# A helical minibinder for 5-formyltetrahydrofolate cyclo-ligase

The target was 5-formyltetrahydrofolate cyclo-ligase from Flavobacteriaceae, an enzyme of folate metabolism.

Target sequence: MNKQALRTLYKQKRAAITPTQQALLSQQIALQTLQLPIWDKQVFHCFLSILSFGEVDTSYLIRLILERGKQLVVSRTVMETVRMEHFLYDPSLIQTNNKWHIPEPQGGTLVKSEEIEVVFIPLLAYDIKGNRVGYGKGFYDHFLAECLTTTLKVGLSFFLPETAIEGIRKEDIPLDYVLTPERVFKF

The starting design was a 64-residue minibinder with two helices.

Starting sequence: DKEIEDALNRFLYETKMFLALLRAHIKRGEDSEEYEEYVQQALDDVIFAFNQLLKKIEEFIASQ

Folding the sequences together gives this model.
Amino acid sequence: MNKQALRTLYKQKRAAITPTQQALLSQQIALQTLQLPIWDKQVFHCFLSILSFGEVDTSYLIRLILERGKQLVVSRTVMETVRMEHFLYDPSLIQTNNKWHIPEPQGGTLVKSEEIEVVFIPLLAYDIKGNRVGYGKGFYDHFLAECLTTTLKVGLSFFLPETAIEGIRKEDIPLDYVLTPERVFKF
Amino acid sequence: DKEIEDALNRFLYETKMFLALLRAHIKRGEDSEEYEEYVQQALDDVIFAFNQLLKKIEEFIASQ
Repeated sequence: MNKQALRTLYKQKRAAITPTQQALLSQQIALQTLQLPIWDKQVFHCFLSILSFGEVDTSYLIRLILERGKQLVVSRTVMETVRMEHFLYDPSLIQTNNKWHIPEPQGGTLVKSEEIEVVFIPLLAYDIKGNRVGYGKGFYDHFLAECLTTTLKVGLSFFLPETAIEGIRKEDIPLDYVLTPERVFKF
Repeated sequence: DKEIEDALNRFLYETKMFLALLRAHIKRGEDSEEYEEYVQQALDDVIFAFNQLLKKIEEFIASQ
């Protein structure tokens, strides 16, 4: 299937996840991180979930990262430039009472992309080779291109991989791992 | 209704994203194929969010 068909399919599959399933499966995904060889790293990036979009609820993973004494980096979008700004996580600076109900940092200590050692990546679909399909607006493509090649790229998904994704370009940056509720995929 | 409110907020967010990406694309002129794809995907997301909003409104009216 091509990327566009996969986006359509997986948006529908995500919309079918109930809030109760979202919470349970997201907790299981967070526990899968304990199997990854990432915990010798110090600087972790994670997205702040938009639960109404059917995303993996990253609050459980974020709690685990903080409990293990790691630095957490979160981002806000700069829509006009298709870029993200990265900040050290400060819960007092996260605004969720806005008209969008979209959690974002409102400021704080800036972090450069090259300082980030592990990135947790939202995705719609992925394949057995570690290729990914995101929302298709370029934010993570630009972010990952700014990271060091040694930065670990970990996708989060409720779903199993596709056999193959059509239309993968040579400049597309693949994942190193994907976490699902029941298992870890390594690429 | 919380479901309508969530659907409306998503529609407004996707619309803002689409308008921002479209403006950036127009300013660049003969930009890469990549930016055209971003704008098209943003438009598709507006359409998806609008249809979800409409569905929730119809369900609410039917339940009255």

The site on the target included a basic helix carrying Arg7 and Lys11, a largely hydrophobic patch formed by Phe53, Met79, Trp100 and Ile102, and the loop from Tyr135 to Gly138, with His142 nearby. Binder helix 1 covered the patch, helix 2 met the basic helix, and both reached target Lys137.

All structures and binding effects described here were inferred by computation, and none was measured. Each variant was compared with the parent sequence, meaning the best design up to that point. Changes came in pairs, so the effect of either one could not be isolated.

## The Trp100 edge and the Lys137 loop

The first variant combined Asn9His with Ala42Ser. Binder Asn9 had rested against target Trp100 and hydrogen-bonded to His101, while Ala42 only grazed target Lys137. The variant matched the parent sequence in silico and was not kept. His9 preserved the hydrogen bond but lost the Trp100 contact, and Ser42 still only grazed the lysine. Both changes seemed tolerable without adding anything.

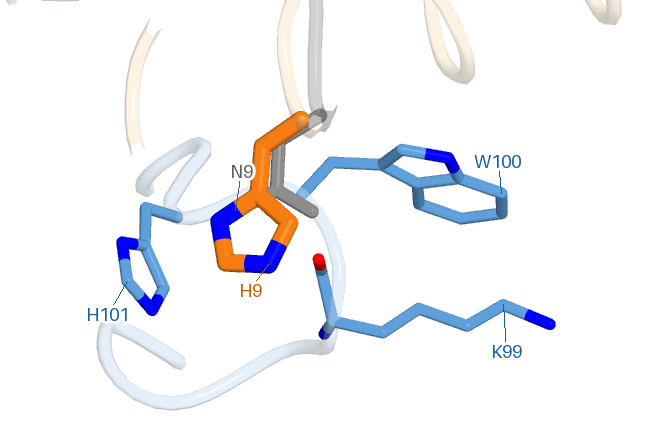
Asn9His beside target Lys99, Trp100 and His101, with the old side chain in gray, the new one in orange and target residues in blue. Here and below, any dashes link polar atoms that lie close in one sampled model; the description keeps to bonds found in a majority of the models.

Asn9Val came with Tyr38Leu. On helix 2, the ring of Tyr38 had spanned target Val82, Lys137, Gly138 and His142. This pair underperformed in silico. Val9 touched target Trp100 but could not hydrogen-bond to His101, and Leu38 reached only Lys137. Either the missing bond or the reduced coverage of the loop could have been responsible.

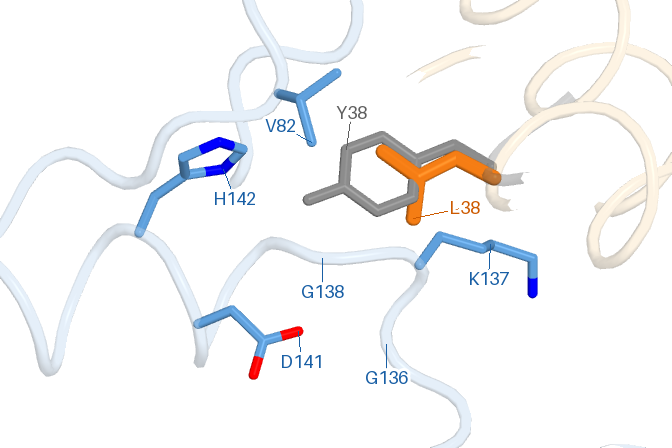
Tyr38Leu near target Val82, Lys137, Gly138 and His142.

Ala24Pro and Gln41Tyr replaced an alanine that skimmed target Glu80 and a glutamine that hydrogen-bonded to target Arg7 and lay against Gly136. The computed outcome was level with the parent sequence, which stayed in place. Pro24 remained marginal. Tyr41 gave up the hydrogen bond but spread across target Lys3, Gln4, Arg7 and Gly136. Binder Glu37 and Asp45 gained salt bridges while Tyr38 lost touch with target Val82 and His142, so gains and losses may have cancelled.

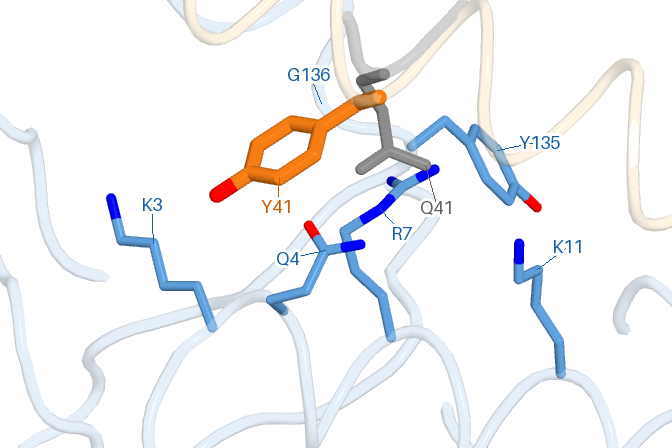
Gln41Tyr among target Lys3, Gln4, Arg7 and Gly136.

The next changes were Glu34Gln and Asp45Gly. Binder Glu34 had no consistent partner, whereas Asp45 formed salt bridges with target Lys11 and Lys137. In silico, the variant underperformed by a wide margin, and it could not be placed reliably on the target. Glycine offers the lysines no side chain and tends to destabilize a helix, making it the likelier cause.

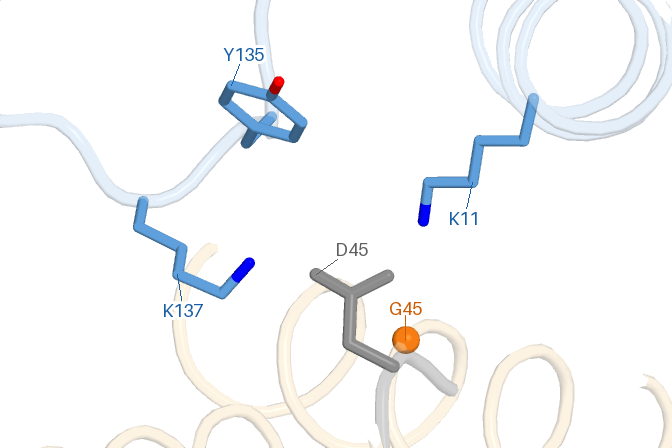
Asp45Gly near target Lys11, Tyr135 and Lys137.

Glu37Asp shortened a binder side chain that had formed a salt bridge with target Arg169, and Ala42Leu enlarged one at the fringe of target Lys137. Together they underperformed in silico. Asp37 kept the charge but apparently lacked the reach, and Leu42 added no real contact. Binder Tyr38 also came away from target Val82 and Gly138, suggesting a small shift of helix 2.

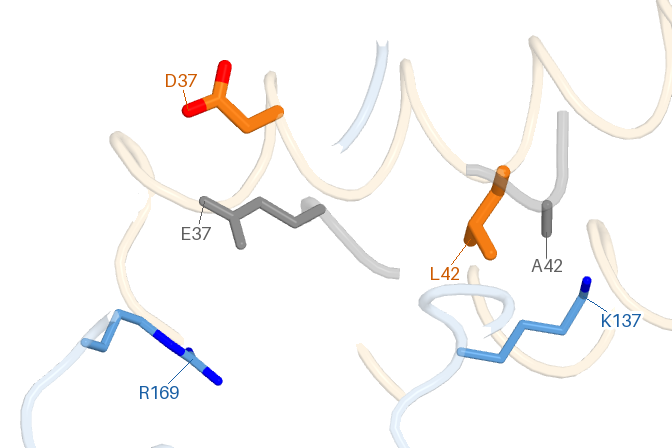
Glu37Asp and Ala42Leu with target Lys137 and Arg169.

Glu14Thr was paired with Tyr35Ala. Binder Glu14 had made a salt bridge with target Lys137, and Tyr35 had leaned on target Val82. The variant heavily underperformed the parent sequence in silico, with no trustworthy model of the complex. Losing the charge that helix 1 presented to the lysine was a plausible cause, as was removing a large ring from helix 2.

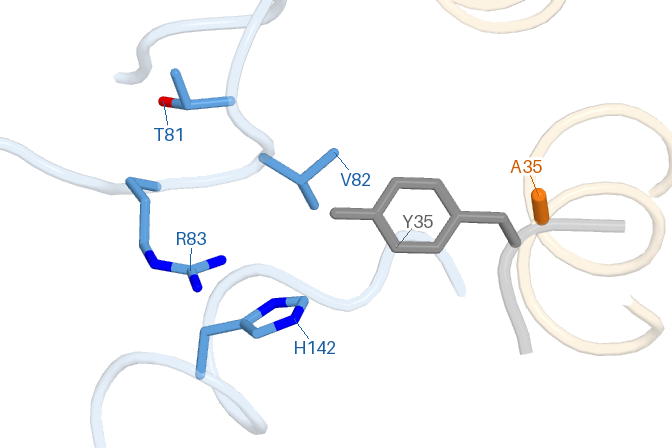
Tyr35Ala near target Thr81, Val82, Arg83 and His142.

Asn9Trp and Tyr38Asp replaced the binder's hydrogen-bonding partner for target His101 and its ring over the Lys137 loop. This variant, too, underperformed severely in silico, and its position on the target was uncertain. Tryptophan may have crowded target Trp100, while a short, charged aspartate probably could not cover the surface that tyrosine had.

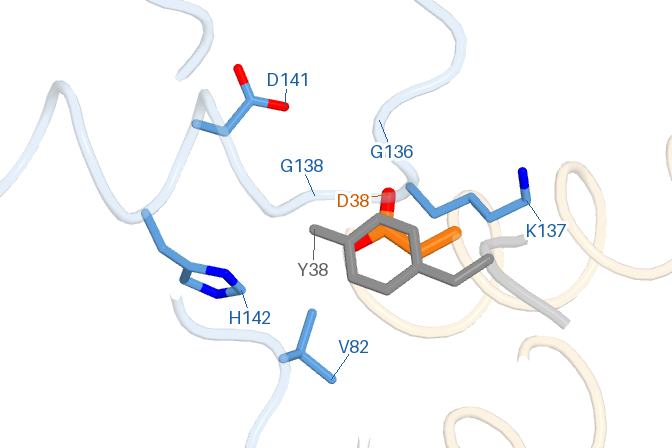
Tyr38Asp beside target Gly136, Lys137, Gly138, Asp141 and His142.

## The Met79 patch and the Gly136 backbone

Met17Ile and Gln41Asn were made together. Binder Met17 had lain among target Met79, Lys137 and Phe139, and Gln41 had hydrogen-bonded to target Arg7. The variant outperformed in silico and became the parent sequence. Ile17 kept the contacts with Met79 and Lys137, and Asn41 hydrogen-bonded to the backbone of target Gly136. Binder Tyr38 left target Val82 and added Gly136, Leu21 reached Val82, and Tyr35 hydrogen-bonded to target Arg83. The shorter amide may have seated helix 2 better against the loop, though isoleucine could also have contributed.

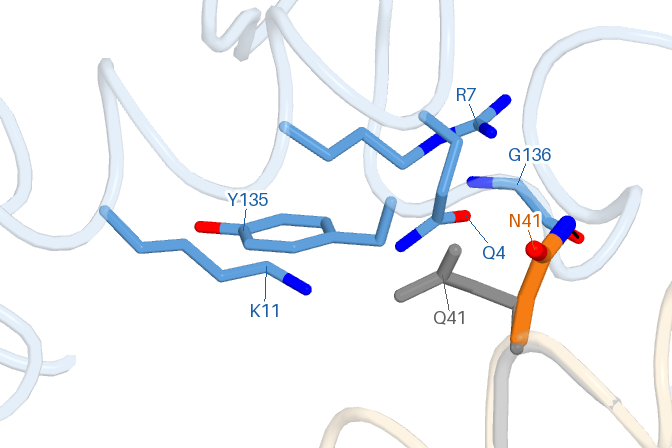
Gln41Asn near target Arg7, Tyr135 and Gly136.

Tyr13Lys and Ile17Val both altered helix 1, where Tyr13 had covered target Phe53, Trp100 and Ile102, and Ile17 had touched target Met79 and Lys137. The pair underperformed the new parent sequence in silico. Val17 retained its partners, but Lys13 met only Ile102, and the salt bridge from binder Glu37 to target Arg169 disappeared. A flexible, charged chain was probably a poor substitute for a ring in this hydrophobic patch.

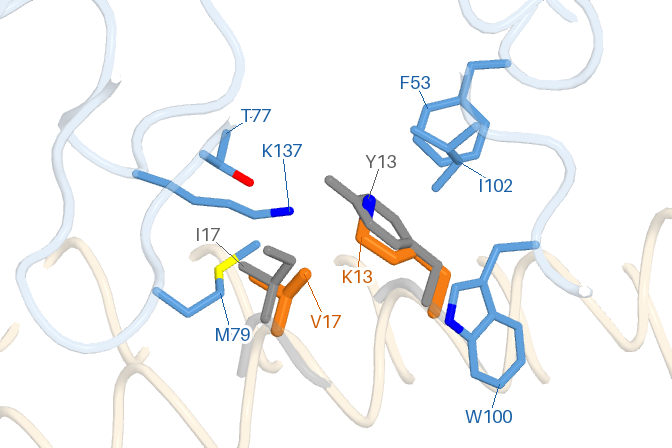
Tyr13Lys and Ile17Val against target Phe53, Met79, Trp100, Ile102 and Lys137.

Tyr38Gln and Asp45Gln put amides in place of the ring over target Gly136 to Gly138 and His142, and of the acid between target Lys11 and Lys137. In silico, this greatly underperformed. Gln45 hydrogen-bonded to Lys11 and touched target Tyr135 and Lys137, but Gln38 held only Lys137. Hydrogen bonds that the parent sequence made from binder Glu34 to target His142 and from binder Tyr35 to target Arg83 were also lost. The ring may have supported that whole stretch of helix 2.

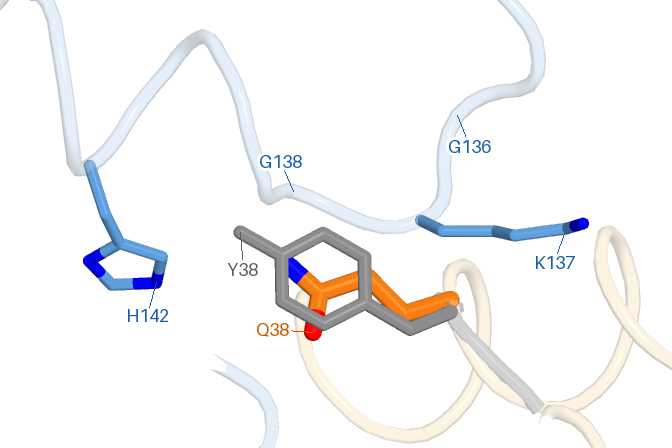
Tyr38Gln facing target Gly136, Lys137, Gly138 and His142.

## The Phe53 edge and the His142 side

Arg10Ser came with Ala42Gly. Binder Arg10 had rested on target Phe53, close to the like charge of target Arg14, and Ala42 now lay against target Lys137. The variant was comparable in silico to the parent sequence and was not adopted. Ser10 kept the Phe53 contact and hydrogen-bonded to target Ser52, while Gly42 scarcely reached the lysine. Any relief from charge repulsion may have been offset by placing glycine in a helix.

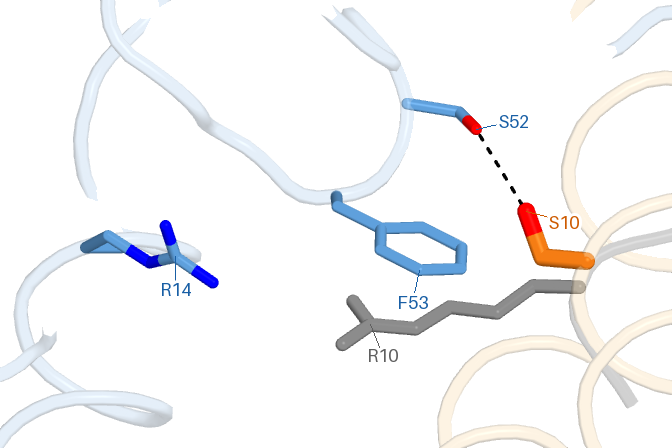
Arg10Ser beside target Arg14, Ser52 and Phe53.

Arg10Tyr and Asp45Pro replaced the same arginine and the acid that bridged target Lys11 and Lys137. The result underperformed sharply in silico, leaving no dependable binding arrangement. Proline lacks the backbone NH needed in the middle of a helix and may have distorted helix 2, so little could be concluded about Tyr10.

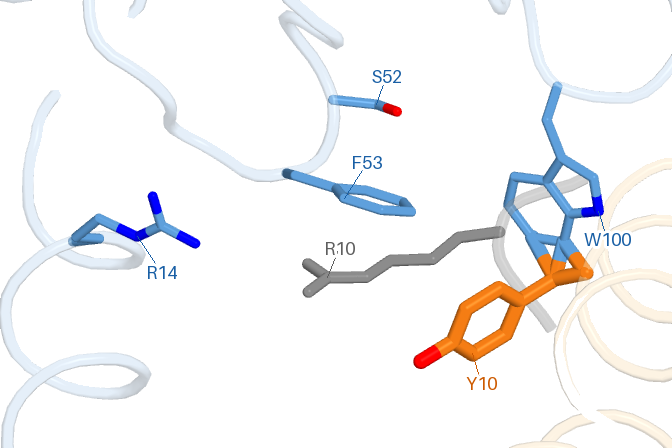
Arg10Tyr near target Arg14, Ser52, Phe53 and Trp100.

With Arg10Gln and Tyr38Lys, the binder exchanged its arginine on target Phe53 and its ring beside target His142. The variant underperformed in silico. Gln10 still touched Phe53, but Lys38 contacted only target Lys137, and the hydrogen bonds from binder Glu34 and Tyr35 were again lost. Reduced coverage of the loop seemed the likelier explanation, perhaps compounded by bringing two lysines together.

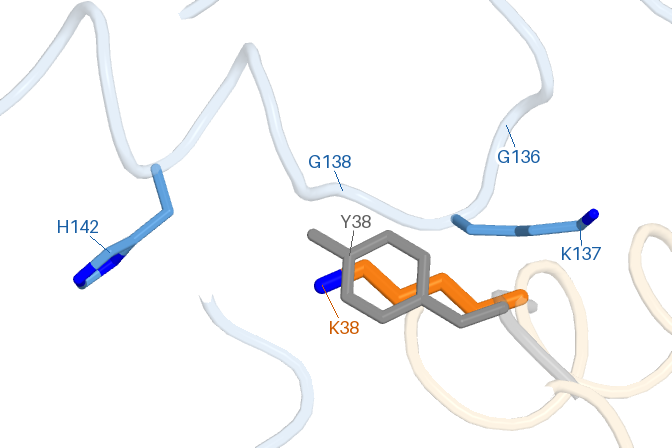
Tyr38Lys against target Gly136, Lys137, Gly138 and His142.

Tyr38Lys was then combined with Asn41Asp, which replaced the amide bonded to the backbone of target Gly136. This combination underperformed by a large margin in silico. Lys38 only brushed the loop, and Asp41 formed a salt bridge with target Arg7 but lost the backbone hydrogen bond. The steeper decline than in the previous variant suggested that the salt bridge was a poor trade, although the two variants also differed at position 10.

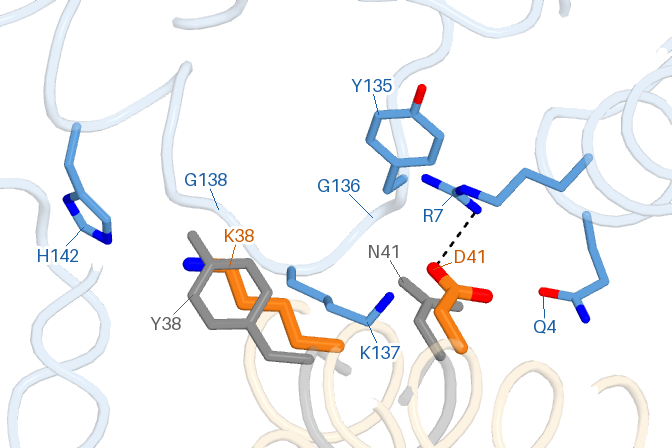
Tyr38Lys and Asn41Asp with target Arg7, Gly136, Lys137, Gly138 and His142.

Ala20Val enlarged a binder residue lying on target Met79, and Tyr38Leu again replaced the ring over the loop. In silico, the pair underperformed the parent sequence. Val20 added a contact with target Glu80, but Leu38 reached only Lys137, and the hydrogen bonds to target His142 and Arg83 went missing. As with the earlier leucine, hydrophobicity alone did not seem to replace the breadth of tyrosine.

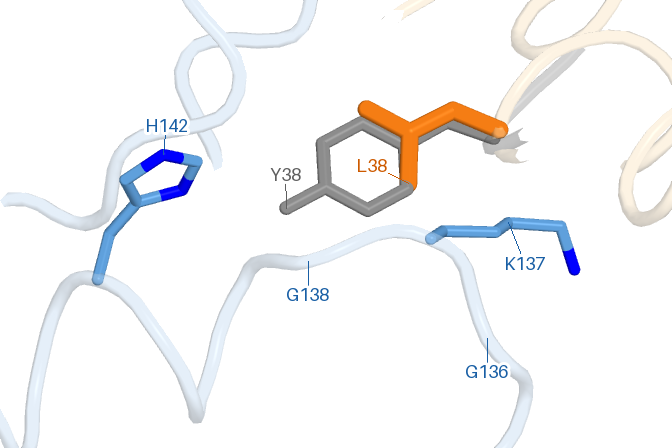
Tyr38Leu next to target Gly136, Lys137, Gly138 and His142.

## The Lys99 and Thr81 loops

Lys16Asp and Asp45Ser changed a lysine that had lain across target Met79 and Trp100, and the aspartate paired with target Lys11 and Lys137. The variant outperformed in silico and took over as the parent sequence. Asp16 formed a salt bridge with target Lys99 and a hydrogen bond with Trp100. Ser45 hydrogen-bonded to Lys11, and binder Asn41 gained a hydrogen bond to target Arg7. Reversing the charge near Lys99 plausibly helped, and the salt bridges at position 45 were evidently dispensable in this setting.

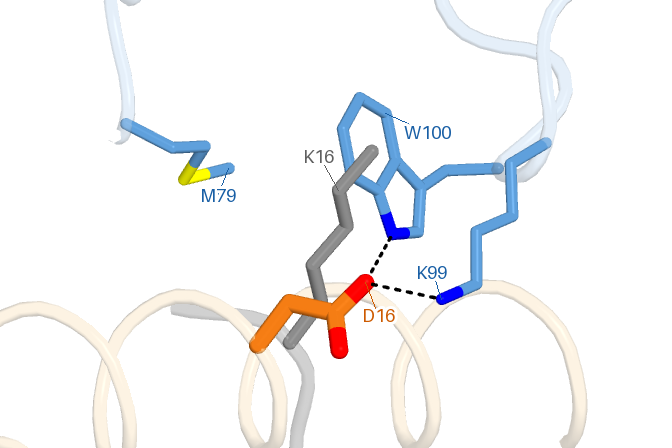
Lys16Asp beside target Met79, Lys99 and Trp100.

Ala24Ile was accompanied by Ile61Lys. Binder Ala24 had only skimmed target Val82, and Ile61 had no lasting contact with the target. These changes outperformed the parent sequence in silico and were carried forward. Ile24 settled against target Thr81, and binder Asp16 gained a contact with target Met79. The larger side chain probably extended the interface along helix 1. Lys61 stayed clear of the target, so the contacts could not explain any part it played.

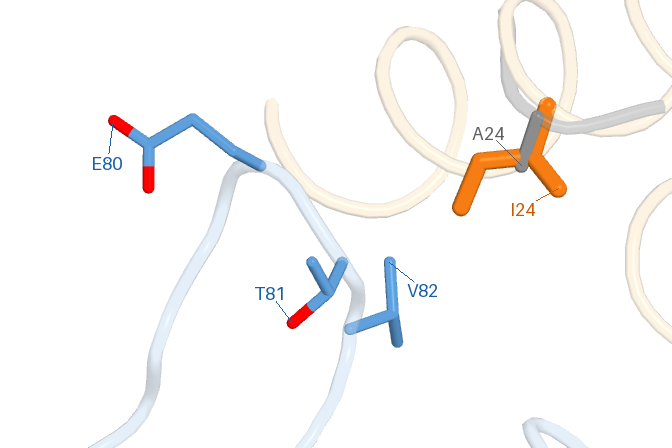
Ala24Ile near target Glu80, Thr81 and Val82.

## The resulting complex

That last variant was the best overall, carrying Lys16Asp, Met17Ile, Ala24Ile, Gln41Asn, Asp45Ser and Ile61Lys. It far outperformed the starting design in silico, and its interface was predicted with confidence.

Final sequence: DKEIEDALNRFLYETDIFLALLRIHIKRGEDSEEYEEYVQNALDSVIFAFNQLLKKIEEFKASQ

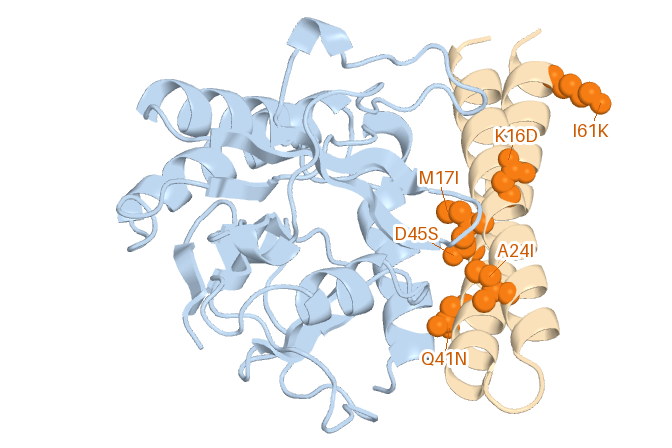
The whole final complex, with the target in pale blue, the binder in pale orange and the side chains that differ from the start as orange spheres.

## What the predictions favored at this site

On binder helix 1, the predictions favored an aromatic ring at position 13 over target Phe53, Trp100 and Ile102, and isoleucines at 17 and 24 against target Met79 and Thr81. Acids suited position 14, facing target Lys137, and position 16, facing target Lys99. Position 9 accepted asparagine or histidine beside target His101, and position 10 accepted arginine or serine.

On helix 2, the best-supported preference was tyrosine at position 38, covering target Gly136 to Gly138 and His142. Every variant that replaced it, whether with leucine, aspartate, glutamine or lysine, underperformed in silico. The predictions also favored asparagine at 41 for the backbone of target Gly136, glutamate at 37 to reach target Arg169, a small residue at 42, and serine or aspartate at 45 facing target Lys11.

The modelled results argued against glycine or proline at binder position 45, lysine at 13, aspartate at 41, and removing Glu14 and Tyr35 together, although each warning rested on paired changes. Overall, they favored keeping the aromatic cover intact and surrounding it with polar side chains of the right length and charge for their target partners.